# Reading a minibinder's interface with a sigma-70 factor

The surface this binder covers is mostly helical, with aromatic and aliphatic side chains set among charged ones. It belongs to a sigma-70 family RNA polymerase sigma factor from Bacillaceae.

Target sequence: MNKKQIEDLIYEYHWRKKEVDRLETIIWGGYSKAPSTGLVQQFGIEATLPKPNTSIKSKAEVEALDARELRLYKRWLAFNRKTEAVEIMVDYLDNEKQMIILDCMMEGMSYRSIADHLSLNRNKVRELKESMLCQICQKCHFLHELNLEKSAV

The binder is an 89-residue, three-helix protein that starts as: PSADQEEALRIATMIQLLINDLGIKSPELLQQMHDIVAELRRRAADDSLSDKERMAKVEAQLARNKEVMKGIKENTRLYFLKEDKKKKQ

Computed backbone of the complex, before any changes:
């Protein structure tokens, strides 16, 4: 992945993260937020787990997701790997201004807004950003694995 | 099947898909994920509770399902962060 592709990935984080969060609610968390007034036990931690029973329904368990749910799972997997890759990029930086530039780009801030925020001229911001992208390109191996993935439809 | 049993099977399927798709190589993390899948499948197949008893526990079991999913997502994320950092050390 080249520097332009890394830059695009960082700027795309804002809207991808929103979709990841939406998909996680649908797939991983469900939409039931409040117990009904008929529920007396709000957090049944008394869950006495039944004894192990090895009755496994192989094909039926694989088909527990309908076609829509499987499609959304694959989108979530592809988007989540991209957003997590961006989230770990900061761990490869040791320059505080570069860390702030990365955060600002993840929030979708314009180049001008970043320069104003840091009280730096535009040329200095450009130099820091290019150096940042080079370090990420060289050090973050997770980006190479992203090039091998295909988007779920 | 009750709503909590159907959800448990759905979650077990999703965790199995993660095992298949993420390329996790840690035997310890894989074993933890397999144990959770097996437990969810056992719970979904358990007919020892009457319908009345099961309805009384549905919301608690749904809440436990959410915590299981959250834990799996966090553990897999931490695993991949740690593995990526090893490659340049």
């Amino acid at each position: 992945m080249n520097k332009k592709q890394i830059e695009d990935l960082i700027y795309e984080y804002h809207w991808r993260k929103k979709e990841v969060d939406r998909l996680e609610t649908i797939i991983w968390g469900g939409y039931s937020k409040a117990p009904s007034t008929g529920l007396v036990q709000q957090f049944g931690i008394e869950a006495t787990l039944p004894k192990p029973n090895t009755s496994i329904k192989s094909k039926a368990e694989v088909e527990a997701l309908d076609a829509r749910e499987l499609r959304l799972y694959k989108r979530w997997l592809a988007f989540n790997r991209k957003t997590e890759a961006v989230e770990i990029m900061v761990d490869y930086l040791d320059n505080e201004k570069q860390m702030i530039i990365l955060d600002c780009m993840m929030e979708g801030m314009s180049y001008r807004s970043i320069a104003d925020h840091l009280s730096l001229n535009r040329n200095k911001v450009r130099e820091l950003k290019e150096s940042m992208l080079c370090q990420i390109c060289q050090k973050c191996h997770f980006l190479h694995e992203l090039n091998l993935e295909k988007s779920a439809v | 099947p009750s709503a909590d049993q159907e959800e448990a099977l759905r979650i077990a399927t999703m965790i199995q898909l993660l095992i298949n798709d993420l390329g996790i190589k840690s035997p310890e993390l894989l074993q933890q994920m397999h144990d959770i899948v097996a437990e969810l499948r056992r719970r979904a197949a358990d007919d020892s509770l009457s319908d009345k008893e099961r309805m009384a526990k549905v919301e608690a079991q749904l809440a436990r399902n959410k915590e299981v999913m959250k834990g799996i997502k966090e553990n897999t994320r931490l695993y991949f962060l740690k593995e990526d950092k090893k490659k340049k050390q």

The structures are computed, as is every verdict on whether binding rises, falls or holds steady; nothing is measured. Each mutant carries one or two substitutions in the working design, meaning the best binder so far, and is compared with it.

## Met14 to Leu

Introduce Leu in place of Met14 and you get a predicted improvement in binding. On the binder's first helix, Met14 rests against target Ile27 and Leu65. Leucine keeps both and adds target Trp28 and Tyr73, while the binder shifts and its Arg10 gains a hydrogen bond to the backbone of target Ile27. The branched side chain probably fits this hydrophobic patch more snugly. Leu14 is carried forward.

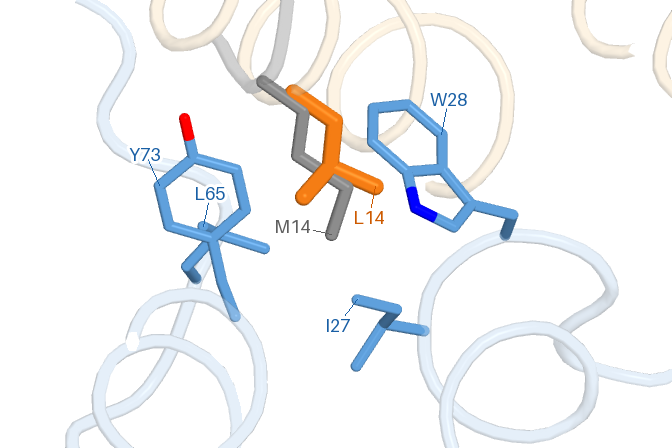
Met14 to Leu, with the old side chain gray, the new one orange, and target Ile27, Trp28, Leu65 and Tyr73 blue. In every panel, a dashed line is a polar contact in that particular model; only those that persist from model to model count as bonds in the text.

## Arg10 to Leu and Lys85 to Ile

Changing Arg10 to Leu and Lys85 to Ile seems to hurt predicted binding. Binder Arg10 forms a salt bridge with target Glu69, hydrogen bonds to the target backbone at Ile26 and Ile27, and lies against target Leu65. In the shifted pose, leucine only packs against Glu69. On the third helix, Ile85 loses the lysine's contact with target Tyr92. Losing arginine's polar bonds is a plausible cause, though either substitution could contribute. Neither is kept.

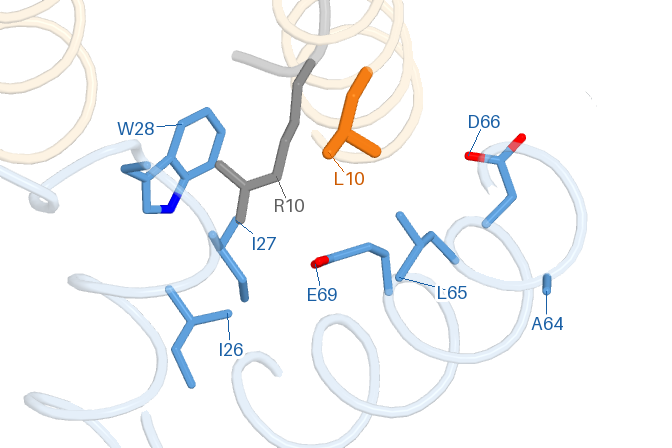
Arg10 to Leu, with target residues including Ile26, Ile27, Leu65 and Glu69.

## Arg41 to Tyr and Lys73 to Tyr

The expected effect of Arg41 to Tyr with Lys73 to Tyr is much weaker binding. Binder Arg41, on the second helix, has no lasting target contact. Binder Lys73, on the third, pairs with target Glu24 and hydrogen bonds to target Asn80, despite the nearby positive charge of target Lys17. The mutant cannot be placed reliably, so blaming the lost salt bridge is only a guess. Both substitutions are dropped.

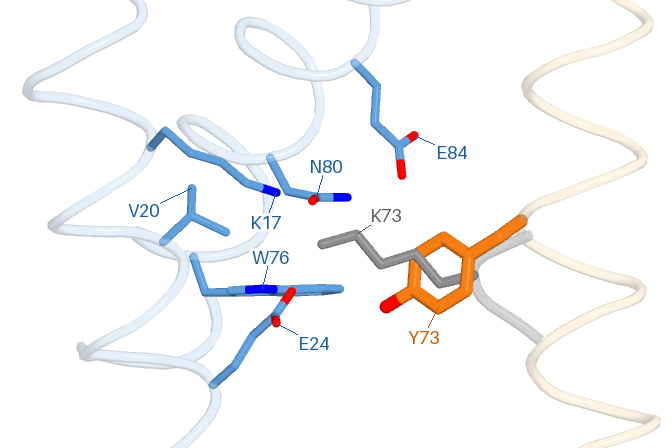
Lys73 to Tyr, overlaid on the earlier pose near target Lys17, Glu24, Asn80 and Glu84.

## Ile15 to Ala

Judged against the working design, Ile15 to Ala confers diminished predicted binding. Both side chains only graze target Trp28, so the contacts do not explain the loss. The larger one may support the first helix's packing within the binder. Ile15 stays.

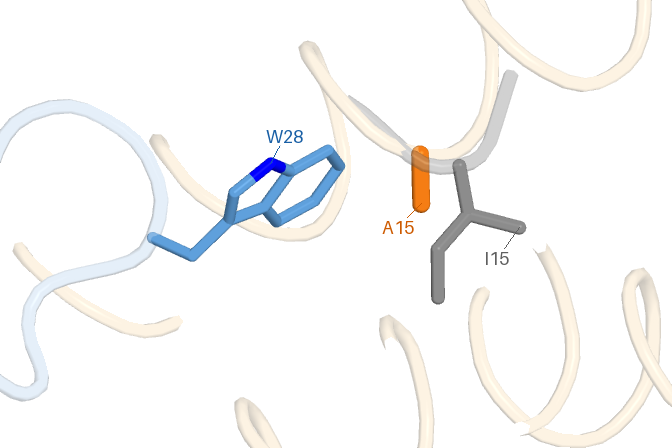
Ile15 to Ala beside target Trp28.

## Leu14 to Lys

Grafting Leu14 to Lys onto the working design loosens its modelled grip. Lysine still touches target Ile27 and Trp28, adding a hydrogen bond to the former's backbone and a salt bridge with target Glu69. However, it gives up target Leu65 and Tyr73. As the pose shifts, binder Arg10 loses its bond to target Ile27, and binder Thr76 and Phe80 meet target Arg81. The new contacts apparently cannot repay the lost hydrophobic packing, and Leu14 remains.

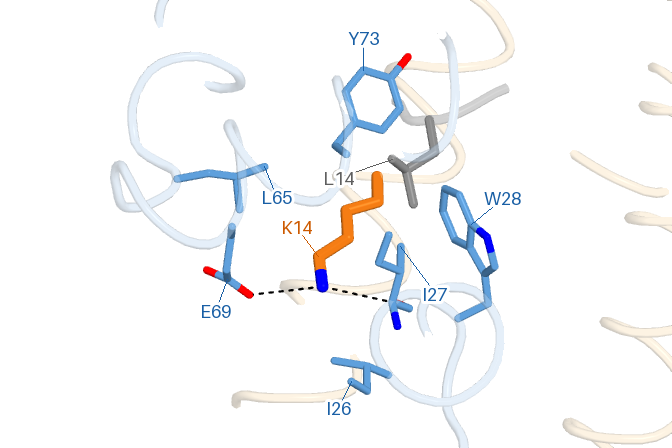
Leu14 to Lys among target Ile27, Trp28, Leu65, Glu69 and Tyr73.

## Glu6 to Gly

Introduce Gly in place of Glu6 and you get essentially no shift in predicted binding. Neither residue holds a steady target contact from this early turn of the first helix. The binder moves and its Lys85 gains a hydrogen bond to the backbone of target Asp91, without evident benefit. The working design keeps Glu6.

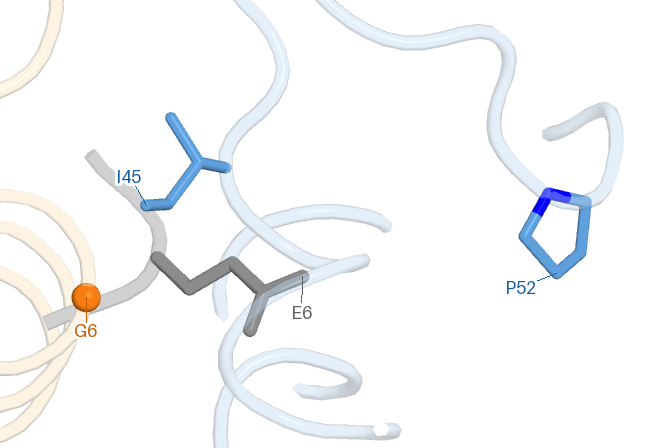
Glu6 to Gly, with target Ile45 and Pro52.

## Arg10 to Pro

The Arg10 to Pro change seems to hurt badly in the predictions. No trustworthy pose emerges. Proline cannot reproduce arginine's bonds to target Glu69 and the target backbone, and because it lacks an amide hydrogen, it probably also disrupts the first helix. Arg10 is retained.

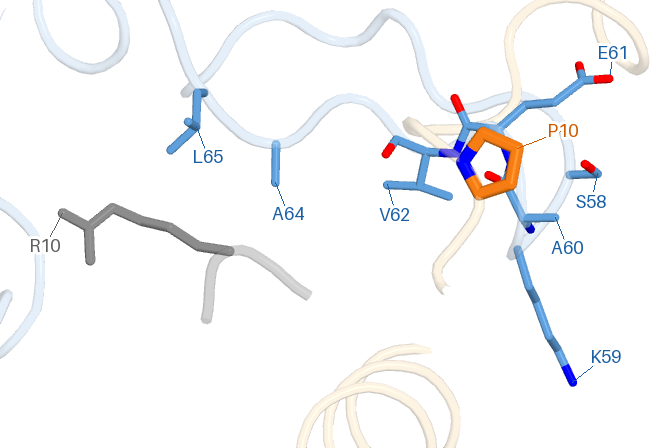
Arg10 to Pro, overlaid on the earlier pose near target Glu61, Val62, Ala64 and Leu65.

## Leu14 to Glu

The likely effect of Leu14 to Glu is that computed binding gets weaker. Leucine's contacts with target Ile27, Trp28, Leu65 and Tyr73 disappear, and the binder sits differently, with glutamate paired to target Lys74. Both charges fare worse than leucine here, which suggests that the patch prefers a nonpolar partner. Leu14 stays.

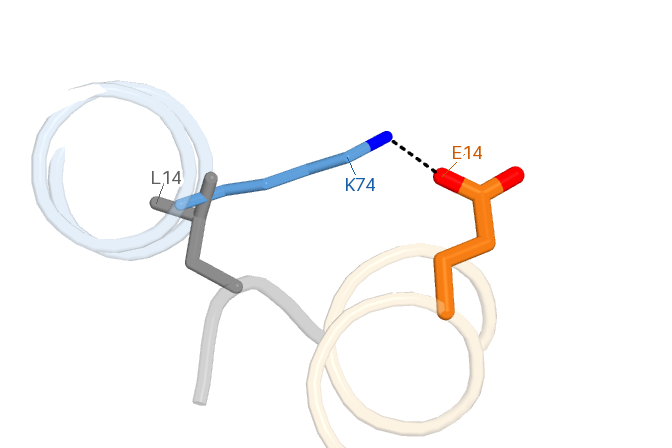
Leu14 to Glu near target Lys74, with the old binder overlaid on the new pose.

## Leu62 to Lys

Compared with the working design, Leu62 to Lys confers improved predicted binding. The pose shifts, but neither side chain at this third-helix position steadily touches the target, so direct contacts leave the gain unexplained. Lys62 is carried forward.

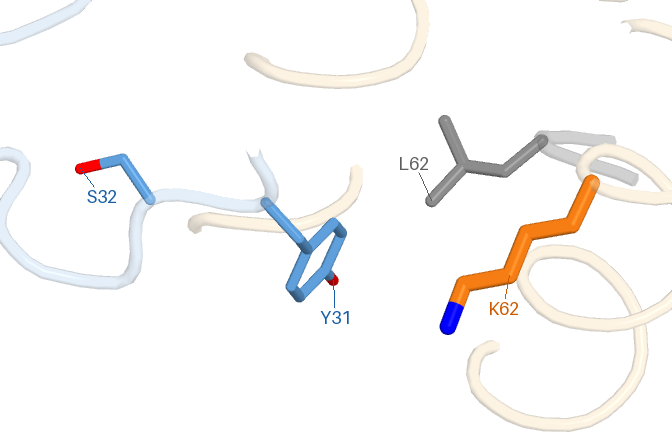
Leu62 to Lys, with target Tyr31 and Ser32.

## Glu7 to Lys and Lys87 to Gln

Adding Glu7 to Lys and Lys87 to Gln is predicted to loosen the binder's grip. Binder position 7 goes from brushing target Trp28 and Tyr31 to brushing Gly29, while position 87 stays against target His141. The clearer losses come elsewhere as the pose shifts: binder Arg10 loses its hydrogen bond to target Ile27, binder Asp21 leaves target Leu77, and binder Asn65 leaves target Trp28. Either substitution could drive this movement, and neither is kept.

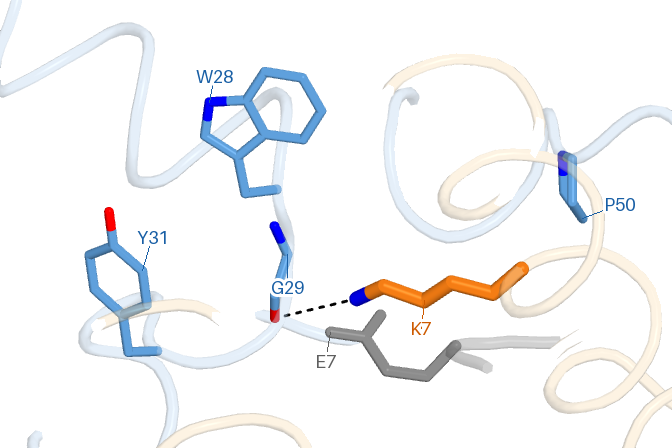
Glu7 to Lys near target Trp28, Gly29 and Tyr31.

## Asp21 to Met

Put Met in place of Asp21 and you get a steep decline in predicted binding. From the first helix, aspartate hydrogen bonds to target Tyr73 and nestles against that ring and target Leu77. The mutant's placement is too uncertain to read, but a longer, nonpolar side chain would be a poor replacement in that hydrogen bond. Asp21 remains.

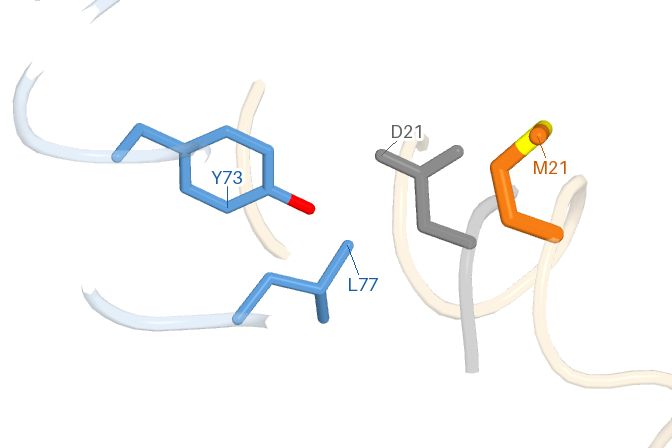
Asp21 to Met, overlaid on the earlier pose beside target Tyr73 and Leu77.

## Asp4 to Ser and Leu18 to Gln

Changing Asp4 to Ser and Leu18 to Gln seems to help predicted binding. Binder position 4 has no stable target contact either way. Binder Leu18 touches target Trp28, Tyr73 and Trp76, whereas glutamine keeps only Trp28.

Elsewhere, binder Leu22 moves from target Leu77 to Trp76, binder Lys62 bonds to the backbone of target Trp28, and binder Arg77 reaches target Asp91. Binder Met69 leaves Trp28, and binder Lys73 loses its salt bridge with target Glu24. The benefit may lie in this rearrangement, though neither substitution can be credited alone. Both are carried forward.

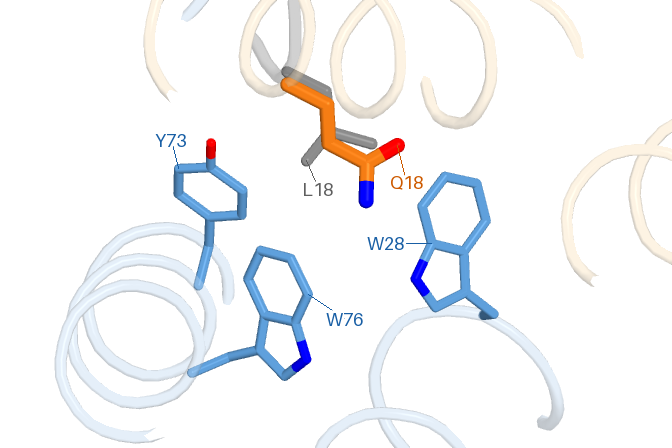
Leu18 to Gln beside target Trp28, Tyr73 and Trp76.

## Ile11 to Val and Lys88 to Asn

The expected effect of Ile11 to Val with Lys88 to Asn is stronger binding. Valine preserves isoleucine's packing against target Trp28. At the end of the third helix, where lysine has no steady partner, asparagine lies against target Lys139 and hydrogen bonds to its backbone and to target His141. Binder Thr13 loses contact with target Glu61. The short amide's new bonds offer a tempting explanation, but it is not tested alone. Both substitutions are kept.

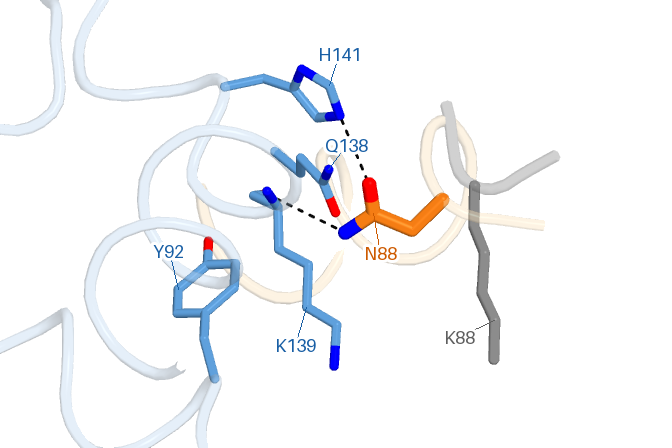
Lys88 to Asn near target Tyr92, Gln138, Lys139 and His141, with the old binder overlaid on the new pose.

## Pro1 to Met and Met55 to Asp

Judged against the working design, Pro1 to Met with Met55 to Asp confers greatly diminished predicted binding. Position 1 has no lasting target contact in either form, and position 55, on the third helix, loses a glancing touch on target Tyr31. The pose shifts, bringing binder Val58 and Lys62 against Tyr31 and binder Met69 against target Glu24. Meanwhile binder Ile15 and Lys62 let go of target Trp28, and binder Lys73 loses a salt bridge with target Glu87. Disturbance around Trp28 may explain the drop, whichever substitution causes it. Both are discarded.

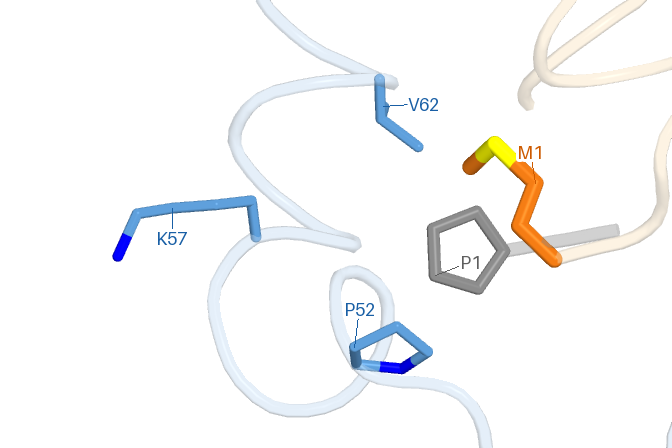
Pro1 to Met, with target Pro52, Lys57 and Val62.

## Ile15 to Ala in the updated design

Grafting Ile15 to Ala onto the present working design greatly loosens its modelled grip. Isoleucine now packs against target Trp28, while alanine makes no steady contact and the binder adopts a different pose. Having a firmer contact to lose may be why this substitution costs more than before. Ile15 stays.

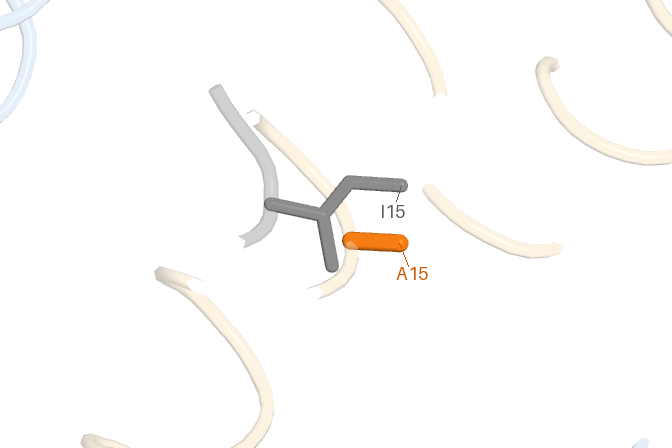
Ile15 to Ala, with the old binder overlaid on the new pose and no target residue close enough to draw.

## Asp21 to Ala and Glu59 to Gln

Introduce Asp21 to Ala with Glu59 to Gln and you get a large decline in predicted binding. Binder Asp21 hydrogen bonds to target Tyr73, contacts target Leu77 and bonds through its own backbone to target Arg81. In the mutant's different pose, alanine keeps none of these. Binder position 59, previously without a steady partner, just skims target Gly30 and Tyr31. The methionine result points toward the loss of aspartate, though Gln59 may contribute. Neither is kept.

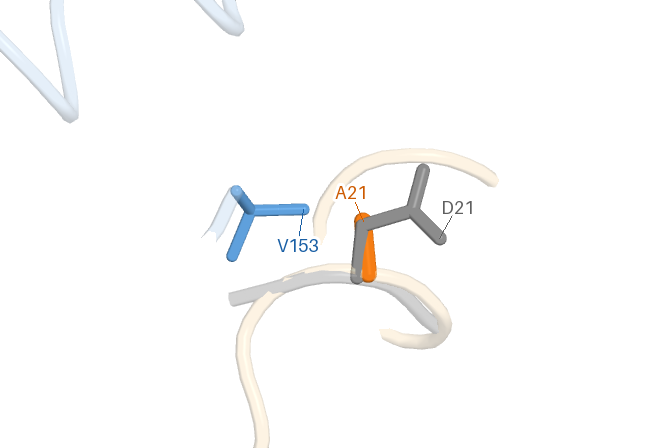
Asp21 to Ala, with target Val153 and the old binder overlaid on the new pose.

## What this target wants from a binder

The best design overall combines Ser4, Val11, Leu14, Gln18, Lys62 and Asn88. It ranks far above the start, and its interface is predicted with confidence.

Final sequence: PSASQEEALRVATLIQLQINDLGIKSPELLQQMHDIVAELRRRAADDSLSDKERMAKVEAQKARNKEVMKGIKENTRLYFLKEDKKKNQ

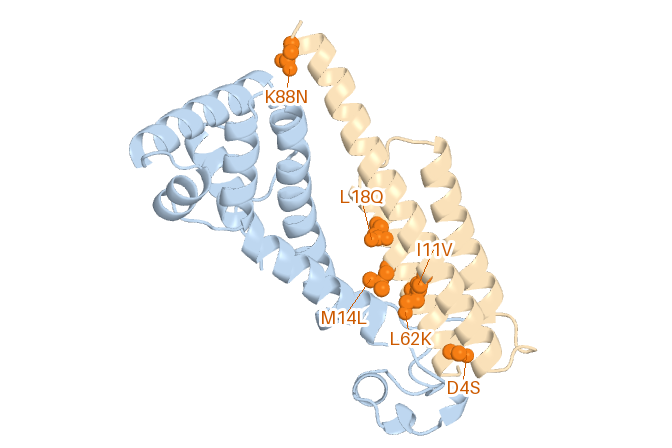
The final complex, with the target pale blue, the binder pale orange and side chains that differ from the start as orange spheres.

The predictions favor a first helix with branched, nonpolar side chains at its center: Leu14 against target Ile27, Trp28 and Leu65, with Val11 and Ile15 also on Trp28. Polar anchors flank them, with binder Arg10 engaging target Glu69 and the Ile27 backbone, and binder Asp21 bonding to target Tyr73. Position 18 accepts a polar glutamine, at least alongside Ser4.

On the third helix, the favored design has Lys62 bonding to the backbone of target Trp28, and Lys73 and Arg77 pairing with target Glu87 and Asp91. Binder Phe80 and Leu81 supply hydrophobic packing around target Tyr92 and Phe142, while the polar Asp84, Lys87 and Asn88 of the binder gather around target His141. Most of these positions are not tested individually.

The predictions argue against charge at binder position 14, alanine at 15, proline at 10, and nonpolar replacements for Arg10 or Asp21. They also caution against trading hydrophobic packing for a new salt bridge.